# Questioning a nanobody at a glutaredoxin surface

A tyrosine stands out from a helix of the target, a glutaredoxin family protein from Deinococcus, with acidic residues beside it and a small sheet nearby. The binder facing it is a 126-residue nanobody. Every structure and binding effect here is computed, not measured.

Target sequence: MTQQPIRMYSTSWCPDCRAAKMALDKKGIAYQEINIEEQPDAAEYVMSVNGGRRSVPTLQYGDTAASLSGFSIVKLNDFLGKAGLA

Starting binder: EVQLVESGGGLVQPGGSLRLSCAASGRLDDLIFEAWYRQAPGKGRELVAGITISGKELYADSVKGRFTISRDNAKNTLYLQMNSLRPEDTAVYYCAALLPEPVPPSEKKVKVKRYWGQGTLVTVSS

This is the structural model for those sequences.
Amino acid sequence: MTQQPIRMYSTSWCPDCRAAKMALDKKGIAYQEINIEEQPDAAEYVMSVNGGRRSVPTLQYGDTAASLSGFSIVKLNDFLGKAGLA
Amino acid sequence: EVQLVESGGGLVQPGGSLRLSCAASGRLDDLIFEAWYRQAPGKGRELVAGITISGKELYADSVKGRFTISRDNAKNTLYLQMNSLRPEDTAVYYCAALLPEPVPPSEKKVKVKRYWGQGTLVTVSS
């Protein structure tokens, strides 16, 4: 069974992105990072799932996506639950 | 290794409608985003509308309420329904698909690549 990894859309300076990475690492959950400053094409995707805003971090797993800007473990757990990963 | 082919362009009077199609083929299992762009003569390419695989939509302000993006996932075909067309909508319209570049599973940082179709001309004129 081939599954896509969790993808985190981030910027270079992003405390919430760092917090999200630390939380995923603590849970042992693998992810790939896409920097939307370096990859402007990806920013359009981030805007499409966030009502036009470039909100980071944005997590994607398959067809589930959510902004975790204003990071909290509650937001991460909500995303994981909706994605079927928790 | 993604191929995109647009169709449906043509000449239409102001106020008219057209429906553009974009047939996608190749390796699409990791598709992130698809979009329509347009390029008017002497101008840069601009985003018109985009759609995610879950159906979230993004529109340029200039087309909101007049254009609708949609996707038939079974046919891997992207559509743009263009209503209430105006002369300023005259452009070559391009389909685009955004995918991650293939990397080993251990790679933490990933780049993306945008694939383009050949374009289809839309002319809105009296």
């Amino acid at each position: 069974m081939t599954q896509q990894p969790i993808r985190m859309y981030s910027t270079s300076w992003c405390p919430d992105c760092r917090a999200a990475k630390m939380a995923l690492d603590k849970k042992g959950i693998a992810y790939q990072e896409i920097n939307i400053e370096e990859q402007p094409d990806a920013a359009e995707y981030v805007m499409s799932v966030n009502g036009g805003r470039r909100s980071v971090p944005t997590l994607q797993y398959g067809d589930t996506a959510a902004s975790l800007s204003g990071f909290s473990i509650v937001k991460l757990n909500d995303f994981l639950g909706k994605a079927g990963l928790a | 290794e993604v191929q995109l082919v647009e169709s449906g362009g043509g000449l239409v009077q102001p106020g008219g409608s057209l429906r553009l199609s974009c047939a996608a083929s190749g390796r699409l299992d990791d598709l992130i985003f698809e979009a329509w762009y347009r390029q008017a003569p002497g101008k840069g390419r601009e985003l018109v509308a985009g759609i995610t695989i879950s159906g979230k939509e993004l529109y340029a302000d200039s087309v909101k309420g007049r254009f609708t993006i949609s996707r038939d996932n079974a046919k891997n075909t992207l559509y743009l329904q263009m209503n209430s067309l105006r002369p300023e909508d005259t452009a070559v319209y391009y389909c685009a698909a955004l995918l991650p570049e293939p990397v080993p599973p251990s790679e933490k940082k990933v780049k993306v690549k945008r694939y383009w179709g050949q374009g289809t001309l839309v002319t809105v004129s009296s």

Numbering runs sequentially along each chain, not by an antibody scheme. The tyrosine is target Y45, and its acidic neighbours are D41 and E44. Each mutant is built on and compared with the incumbent, the best design so far.

## Along the target helix

Q: May I ask whether binder F33→Y is bad news for binding?

A: No, the prediction is good news. This CDR1 ring lies against target E44, Y45 and S48. Tyrosine keeps those contacts and adds a hydrogen bond to E44, while binder T52 settles against S48. A hydroxyl plausibly suits a ring that sits beside a carboxylate. Y33 is carried forward.

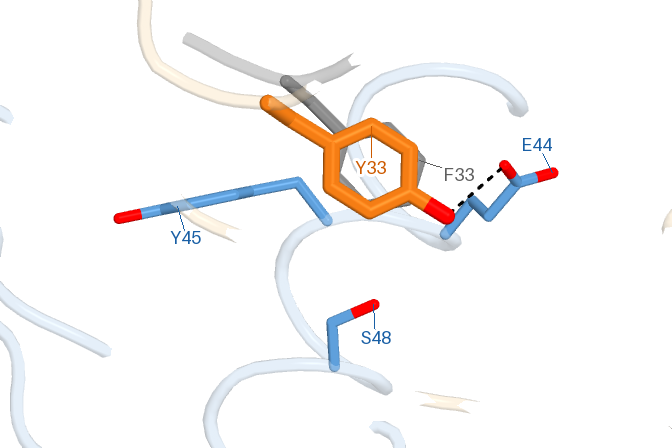
Binder F33→Y, with the old side chain gray, the new one orange, and target E44, Y45 and S48 blue. Throughout, dashed lines are the polar contacts of just the one model drawn; only those that persist from model to model count as bonds in the text.

Q: What is your verdict on binder K56→W: a help, a hindrance, or neither?

A: A hindrance, as modelled. Either side chain rests on target V49 from CDR2. With tryptophan, however, binder Y33 loses its bond to E44, and both Y33 and T52 come away from S48. The bulky ring may unsettle the neighbouring fit. K56 stays.

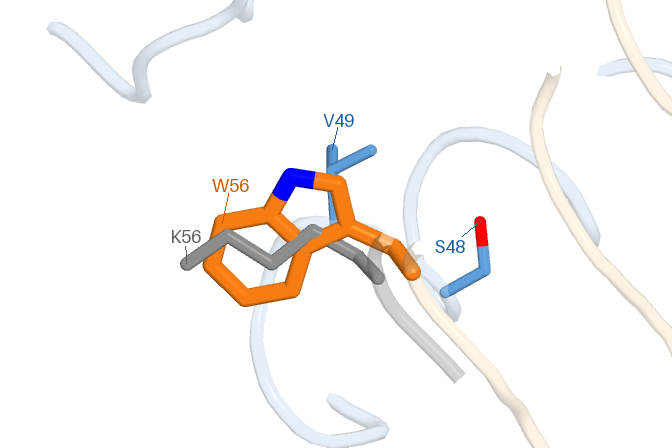
Binder K56→W beside target S48 and V49.

## CDR3 across strand and helix

Q: Binder K111→T would impair recognition of the target. True?

A: Not true; predicted recognition stays about steady. Threonine leans on target Q39 as lysine does, so the positive charge seems dispensable here. The incumbent stands.

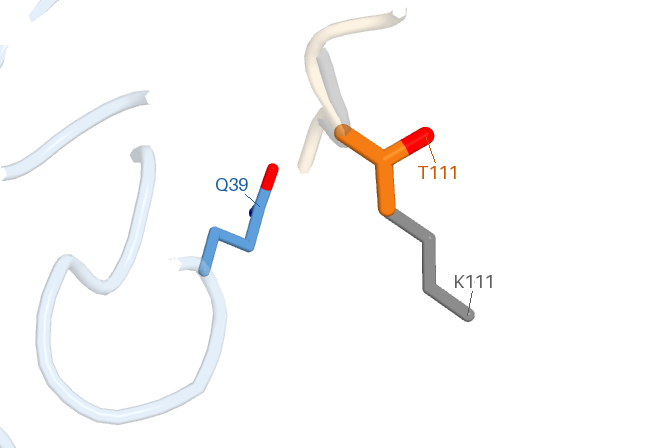
Binder K111→T beside target Q39.

Q: With binder P105→H, is binding tightened or loosened?

A: Greatly loosened, by the look of the model. Proline only grazes target Q32, and histidine finds no lasting partner, so direct contact explains little. Binder E107 loses its backbone hydrogen bond to Q32, suggesting that the rigid proline helps shape the loop. P105 stays.

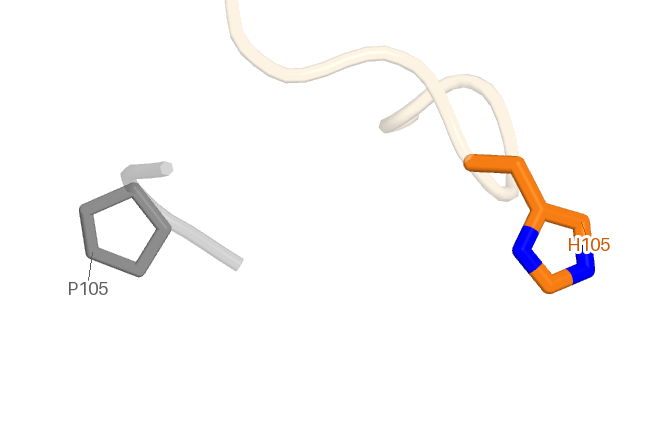
Binder P105→H, with the old binder laid onto the new pose.

Q: Is binder L98→E harmful or helpful?

A: Very harmful, the prediction says. Leucine sits against target D41, whereas the mutant cannot be placed reliably on the target. Repulsion between glutamate and that aspartate is a reasonable inference. L98 stays.

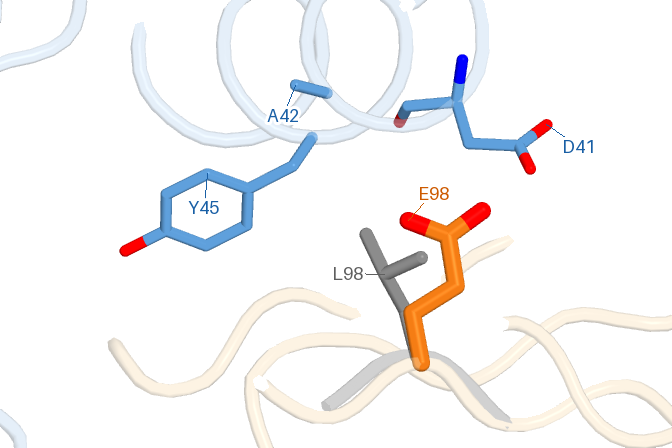
Binder L98→E laid onto the earlier design's pose, near target D41, A42 and Y45.

Q: If you don't mind my asking, is binder R114→Y bad news?

A: Yes, very bad news for predicted binding. Arginine forms a salt bridge with target D41. Tyrosine touches D41 and E44 and makes a backbone hydrogen bond to D41, but brings no charge, which is probably the problem. Binder Y33 and L47 also lose hold of E44. R114 stays.

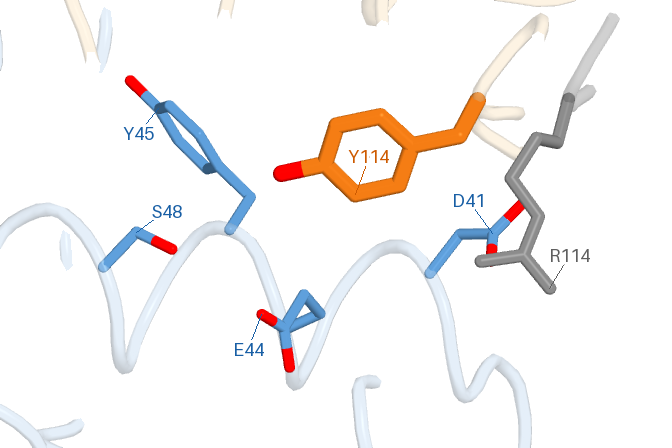
Binder R114→Y with target D41, E44, Y45 and S48.

Q: Could you give me a verdict on binder V110→L: help, hindrance, or neither?

A: Neither, really, in the model. Leucine keeps the backbone hydrogen bonds to target E33 and Q39 and extends its reach from Q32 to R7 and I34. Losses elsewhere, including the bond from binder Y33 to E44, may offset this. The incumbent is unchanged.

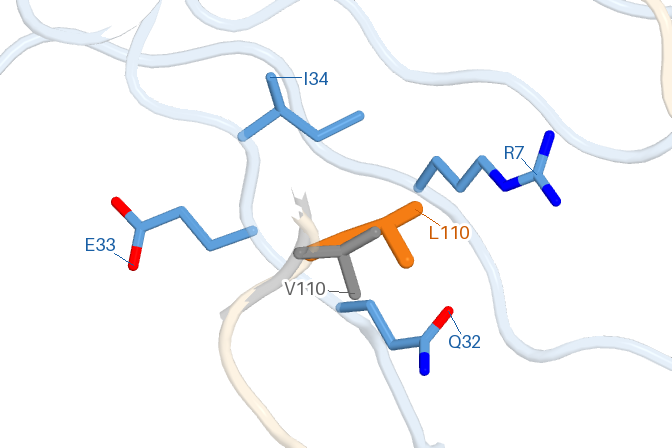
Binder V110→L with target R7, Q32, E33 and I34.

Q: Binder P100→V would impair recognition. True?

A: Not true; recognition is predicted to improve. Proline contacts target R7, while valine reaches I34 too, and binder K56 gains a backbone hydrogen bond to S48. The branched hydrophobic side chain may fit the sheet better, or the freer backbone may let the loop settle. V100 joins Y33 in the incumbent.

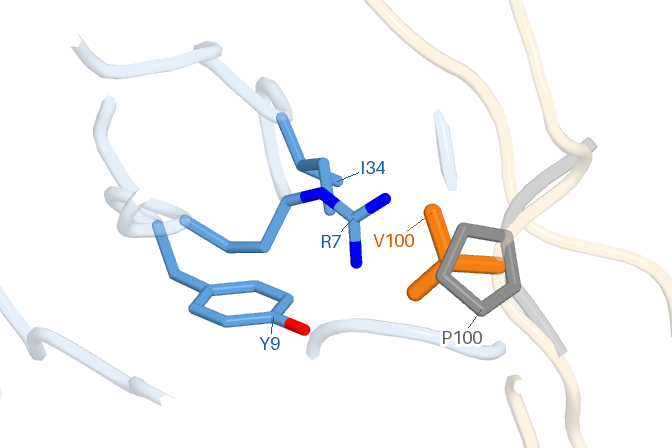
Binder P100→V with target R7, Y9 and I34.

## The target's sheet and flanking loops

Q: With binder S54→G and V103→A together, is binding tightened or loosened?

A: Tightened, according to the prediction. Serine presses on target D63, which glycine merely brushes, and position 103 skims Q32 either way. No new contact explains the gain, and neither substitution can take the credit alone. Both are carried forward.

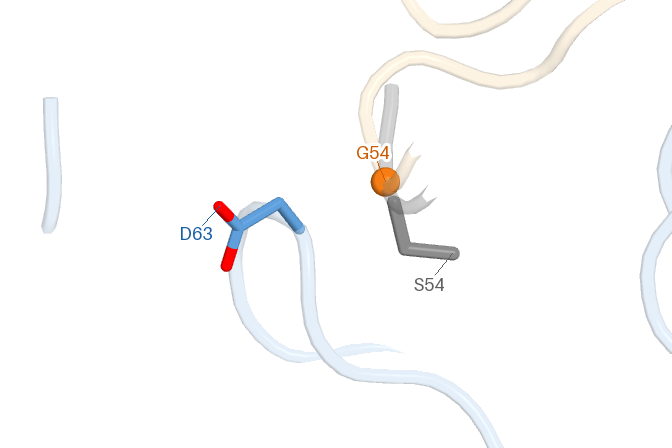
Binder S54→G beside target D63.

Q: Is binder V112→Q harmful or helpful?

A: Harmful, as computed. Valine nestles against target I34, Q39 and A42. Glutamine still touches I34 and A42, keeps the backbone bond to Q39, and adds a hydrogen bond to Y9. That bond may not repay the cost of taking an amide out of water into a largely hydrophobic spot. V112 stays.

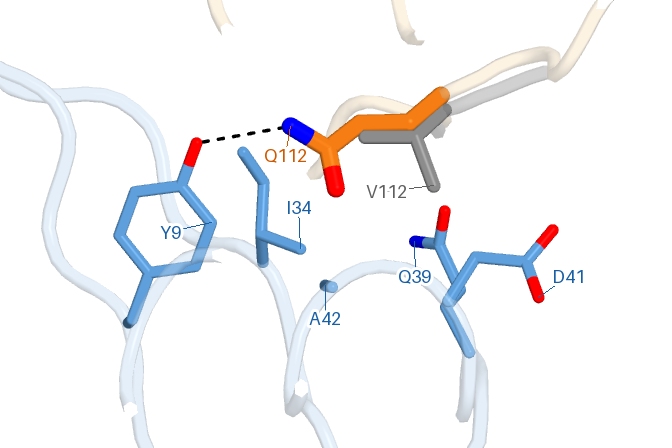
Binder V112→Q among target Y9, I34, Q39, D41 and A42.

Q: May I ask whether binder K108→H with V110→G is bad news?

A: No, it is predicted to be neither good nor bad. Glycine gives up valine's contact with target Q32 and I34, yet both positions still pair with the backbone of E33. Main-chain bonding, which needs no particular side chain, seems to matter most here. Neither substitution is kept.

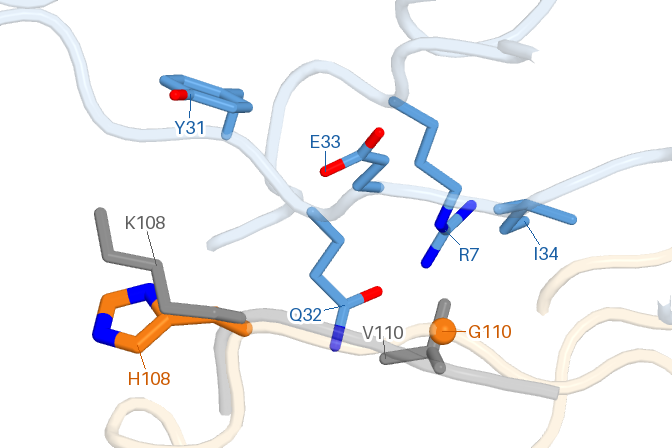
Binder V110→G and K108→H with target R7, Y31, Q32, E33 and I34.

Q: Your verdict, please, on binder I53→N with K108→H: help, hindrance, or neither?

A: Neither, by the computed result. Asparagine stays against target D63 and hydrogen-bonds to the backbone of G62, while histidine adds a bond to the backbone of Y31. Meanwhile binder L47 leaves E44, and E107 loses its bond to Q32. Gains and losses may cancel, and the incumbent stands.

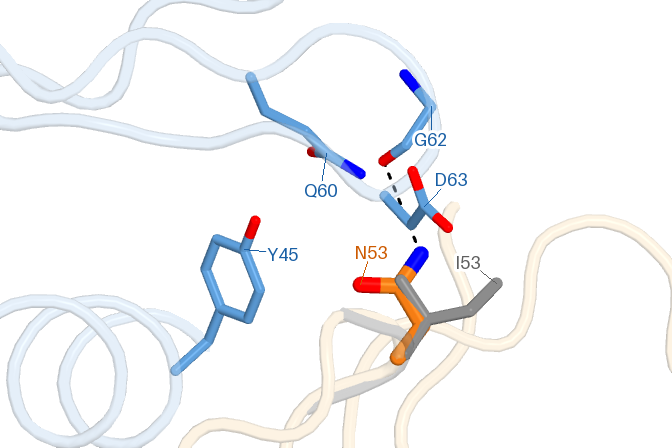
Binder I53→N with target Y45, Q60, G62 and D63.

## Around the target's charged residues

Q: Binder I32→E with E107→F would impair recognition. True?

A: True, recognition is expected to suffer. Glutamate keeps isoleucine's contact with target Y45 and adds a salt bridge to R7 and a hydrogen bond to Q60. Phenylalanine preserves the backbone bond to Q32. But binder Y33 switches its hydrogen bond from E44 to S48, and T52 and I53 lose contact with S48 and D63. Target Y45 may prefer a hydrophobic neighbour, though either substitution could be responsible. Both are dropped.

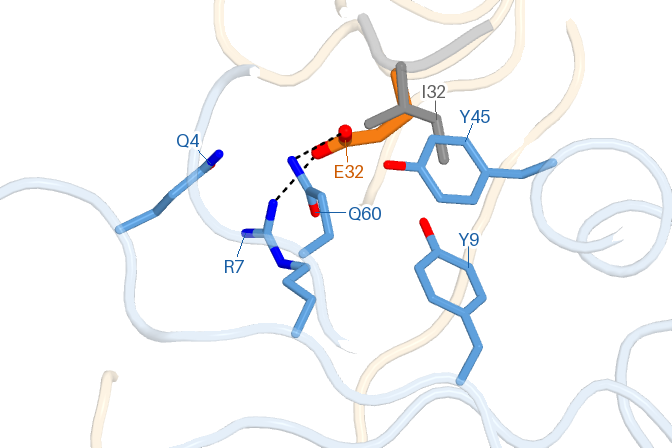
Binder I32→E with target Q4, R7, Y9, Y45 and Q60.

Q: Do binder D30→E and Y33→H together tighten binding or loosen it?

A: Seemingly neither, in the model. The longer acid keeps the salt bridge to target R7 but leaves Q4. Histidine still lies on E44 and Y45, and hydrogen-bonds to S48 instead of E44. Retaining an acid and a polar ring may preserve the essentials. The incumbent remains.

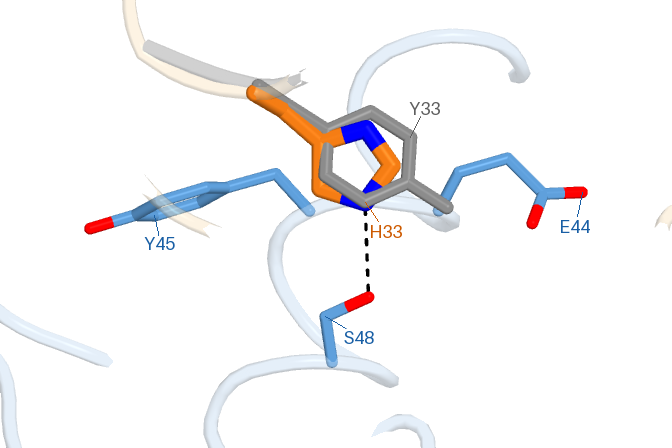
Binder Y33→H against target E44, Y45 and S48.

Q: Is binder R114→D harmful or helpful?

A: Severely harmful, by prediction. In this incumbent, arginine forms salt bridges with target D41 and E44. The mutant yields no trustworthy bound arrangement, plausibly because an acid now faces acids. R114 stays.

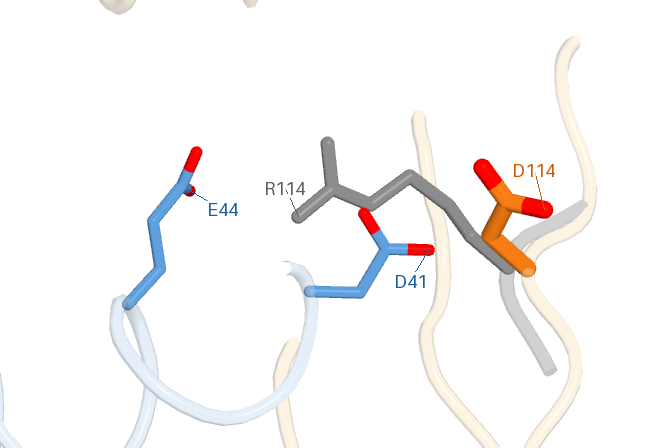
Binder R114→D laid onto the earlier design's pose, near target D41 and E44.

Q: Might I ask whether binder V100→Q with R114→H is bad news?

A: Yes, predicted binding is far worse. Glutamine stays on target R7 and adds hydrogen bonds to it and Q32. Histidine, mostly uncharged at neutral pH, hydrogen-bonds to D41 but forfeits the salt bridges. The lost charge is the likelier cause, although this pair cannot separate the effects. Neither is kept.

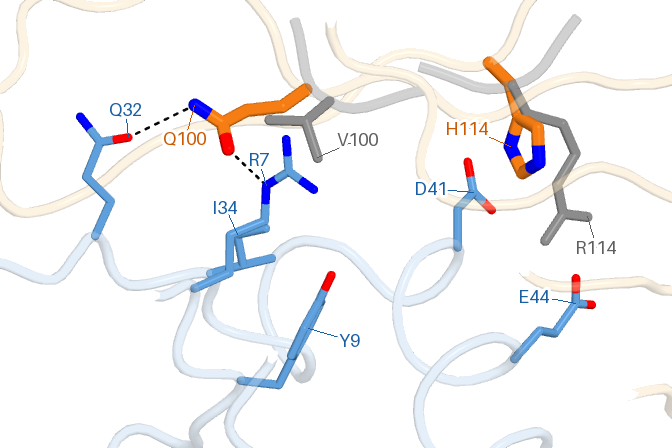
Binder V100→Q and R114→H with target R7, Q32, D41 and E44.

Q: How would you judge binder L58→M with R114→I: help, hindrance, or neither?

A: A large hindrance, as modelled. Methionine keeps leucine's contact with target S48 but loses M47. Isoleucine touches D41 without any salt bridge, and binder Y33 loses its bond to E44. This fits the other mutants lacking R114, though methionine may contribute. Both are dropped.

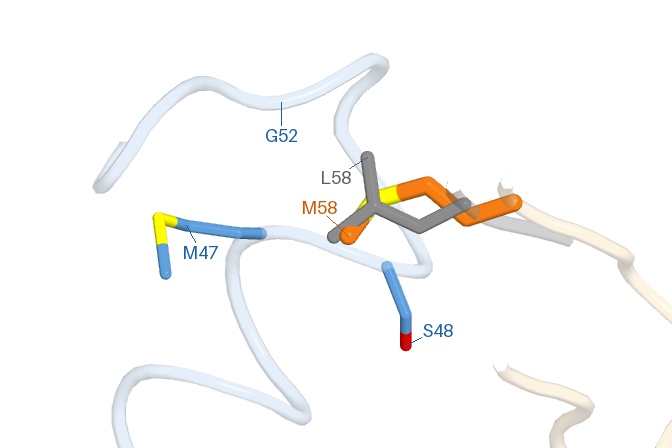
Binder L58→M near target M47, S48 and G52.

## The whole interface

The best design of the series carries F33→Y, S54→G, P100→V and V103→A. Its predicted binding is far better than the starting binder's, and its interface is modelled with confidence.

Final binder: EVQLVESGGGLVQPGGSLRLSCAASGRLDDLIYEAWYRQAPGKGRELVAGITIGGKELYADSVKGRFTISRDNAKNTLYLQMNSLRPEDTAVYYCAALLVEPAPPSEKKVKVKRYWGQGTLVTVSS

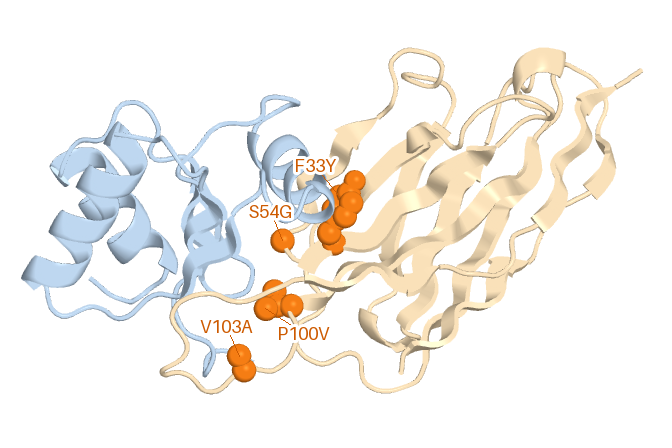
The final complex, with the target pale blue, the binder pale orange, and side chains that differ from the start as orange spheres.

What does this target want? Above all, the predictions favor arginine at binder position 114, facing target D41 and E44: every mutant that replaces it fares far worse. They favor a hydrogen-bonding ring at binder 33 against the helix, and modest hydrophobic side chains at 98, 100 and 112. Binder P105 seems worth keeping for loop shape, and small residues at 54 and 103 are favored as a pair.

Binder 108 and 110 hold target E33 through the backbone and, like 111, tolerate the side chains tried. An acid at binder 30 pairs with target R7, though no mutant tests its removal.

The predictions argue against acids at binder 98 or 114, tryptophan at 56 and glutamine at 112. They also caution against trading a hydrophobic side chain for a polar one merely to add a hydrogen bond.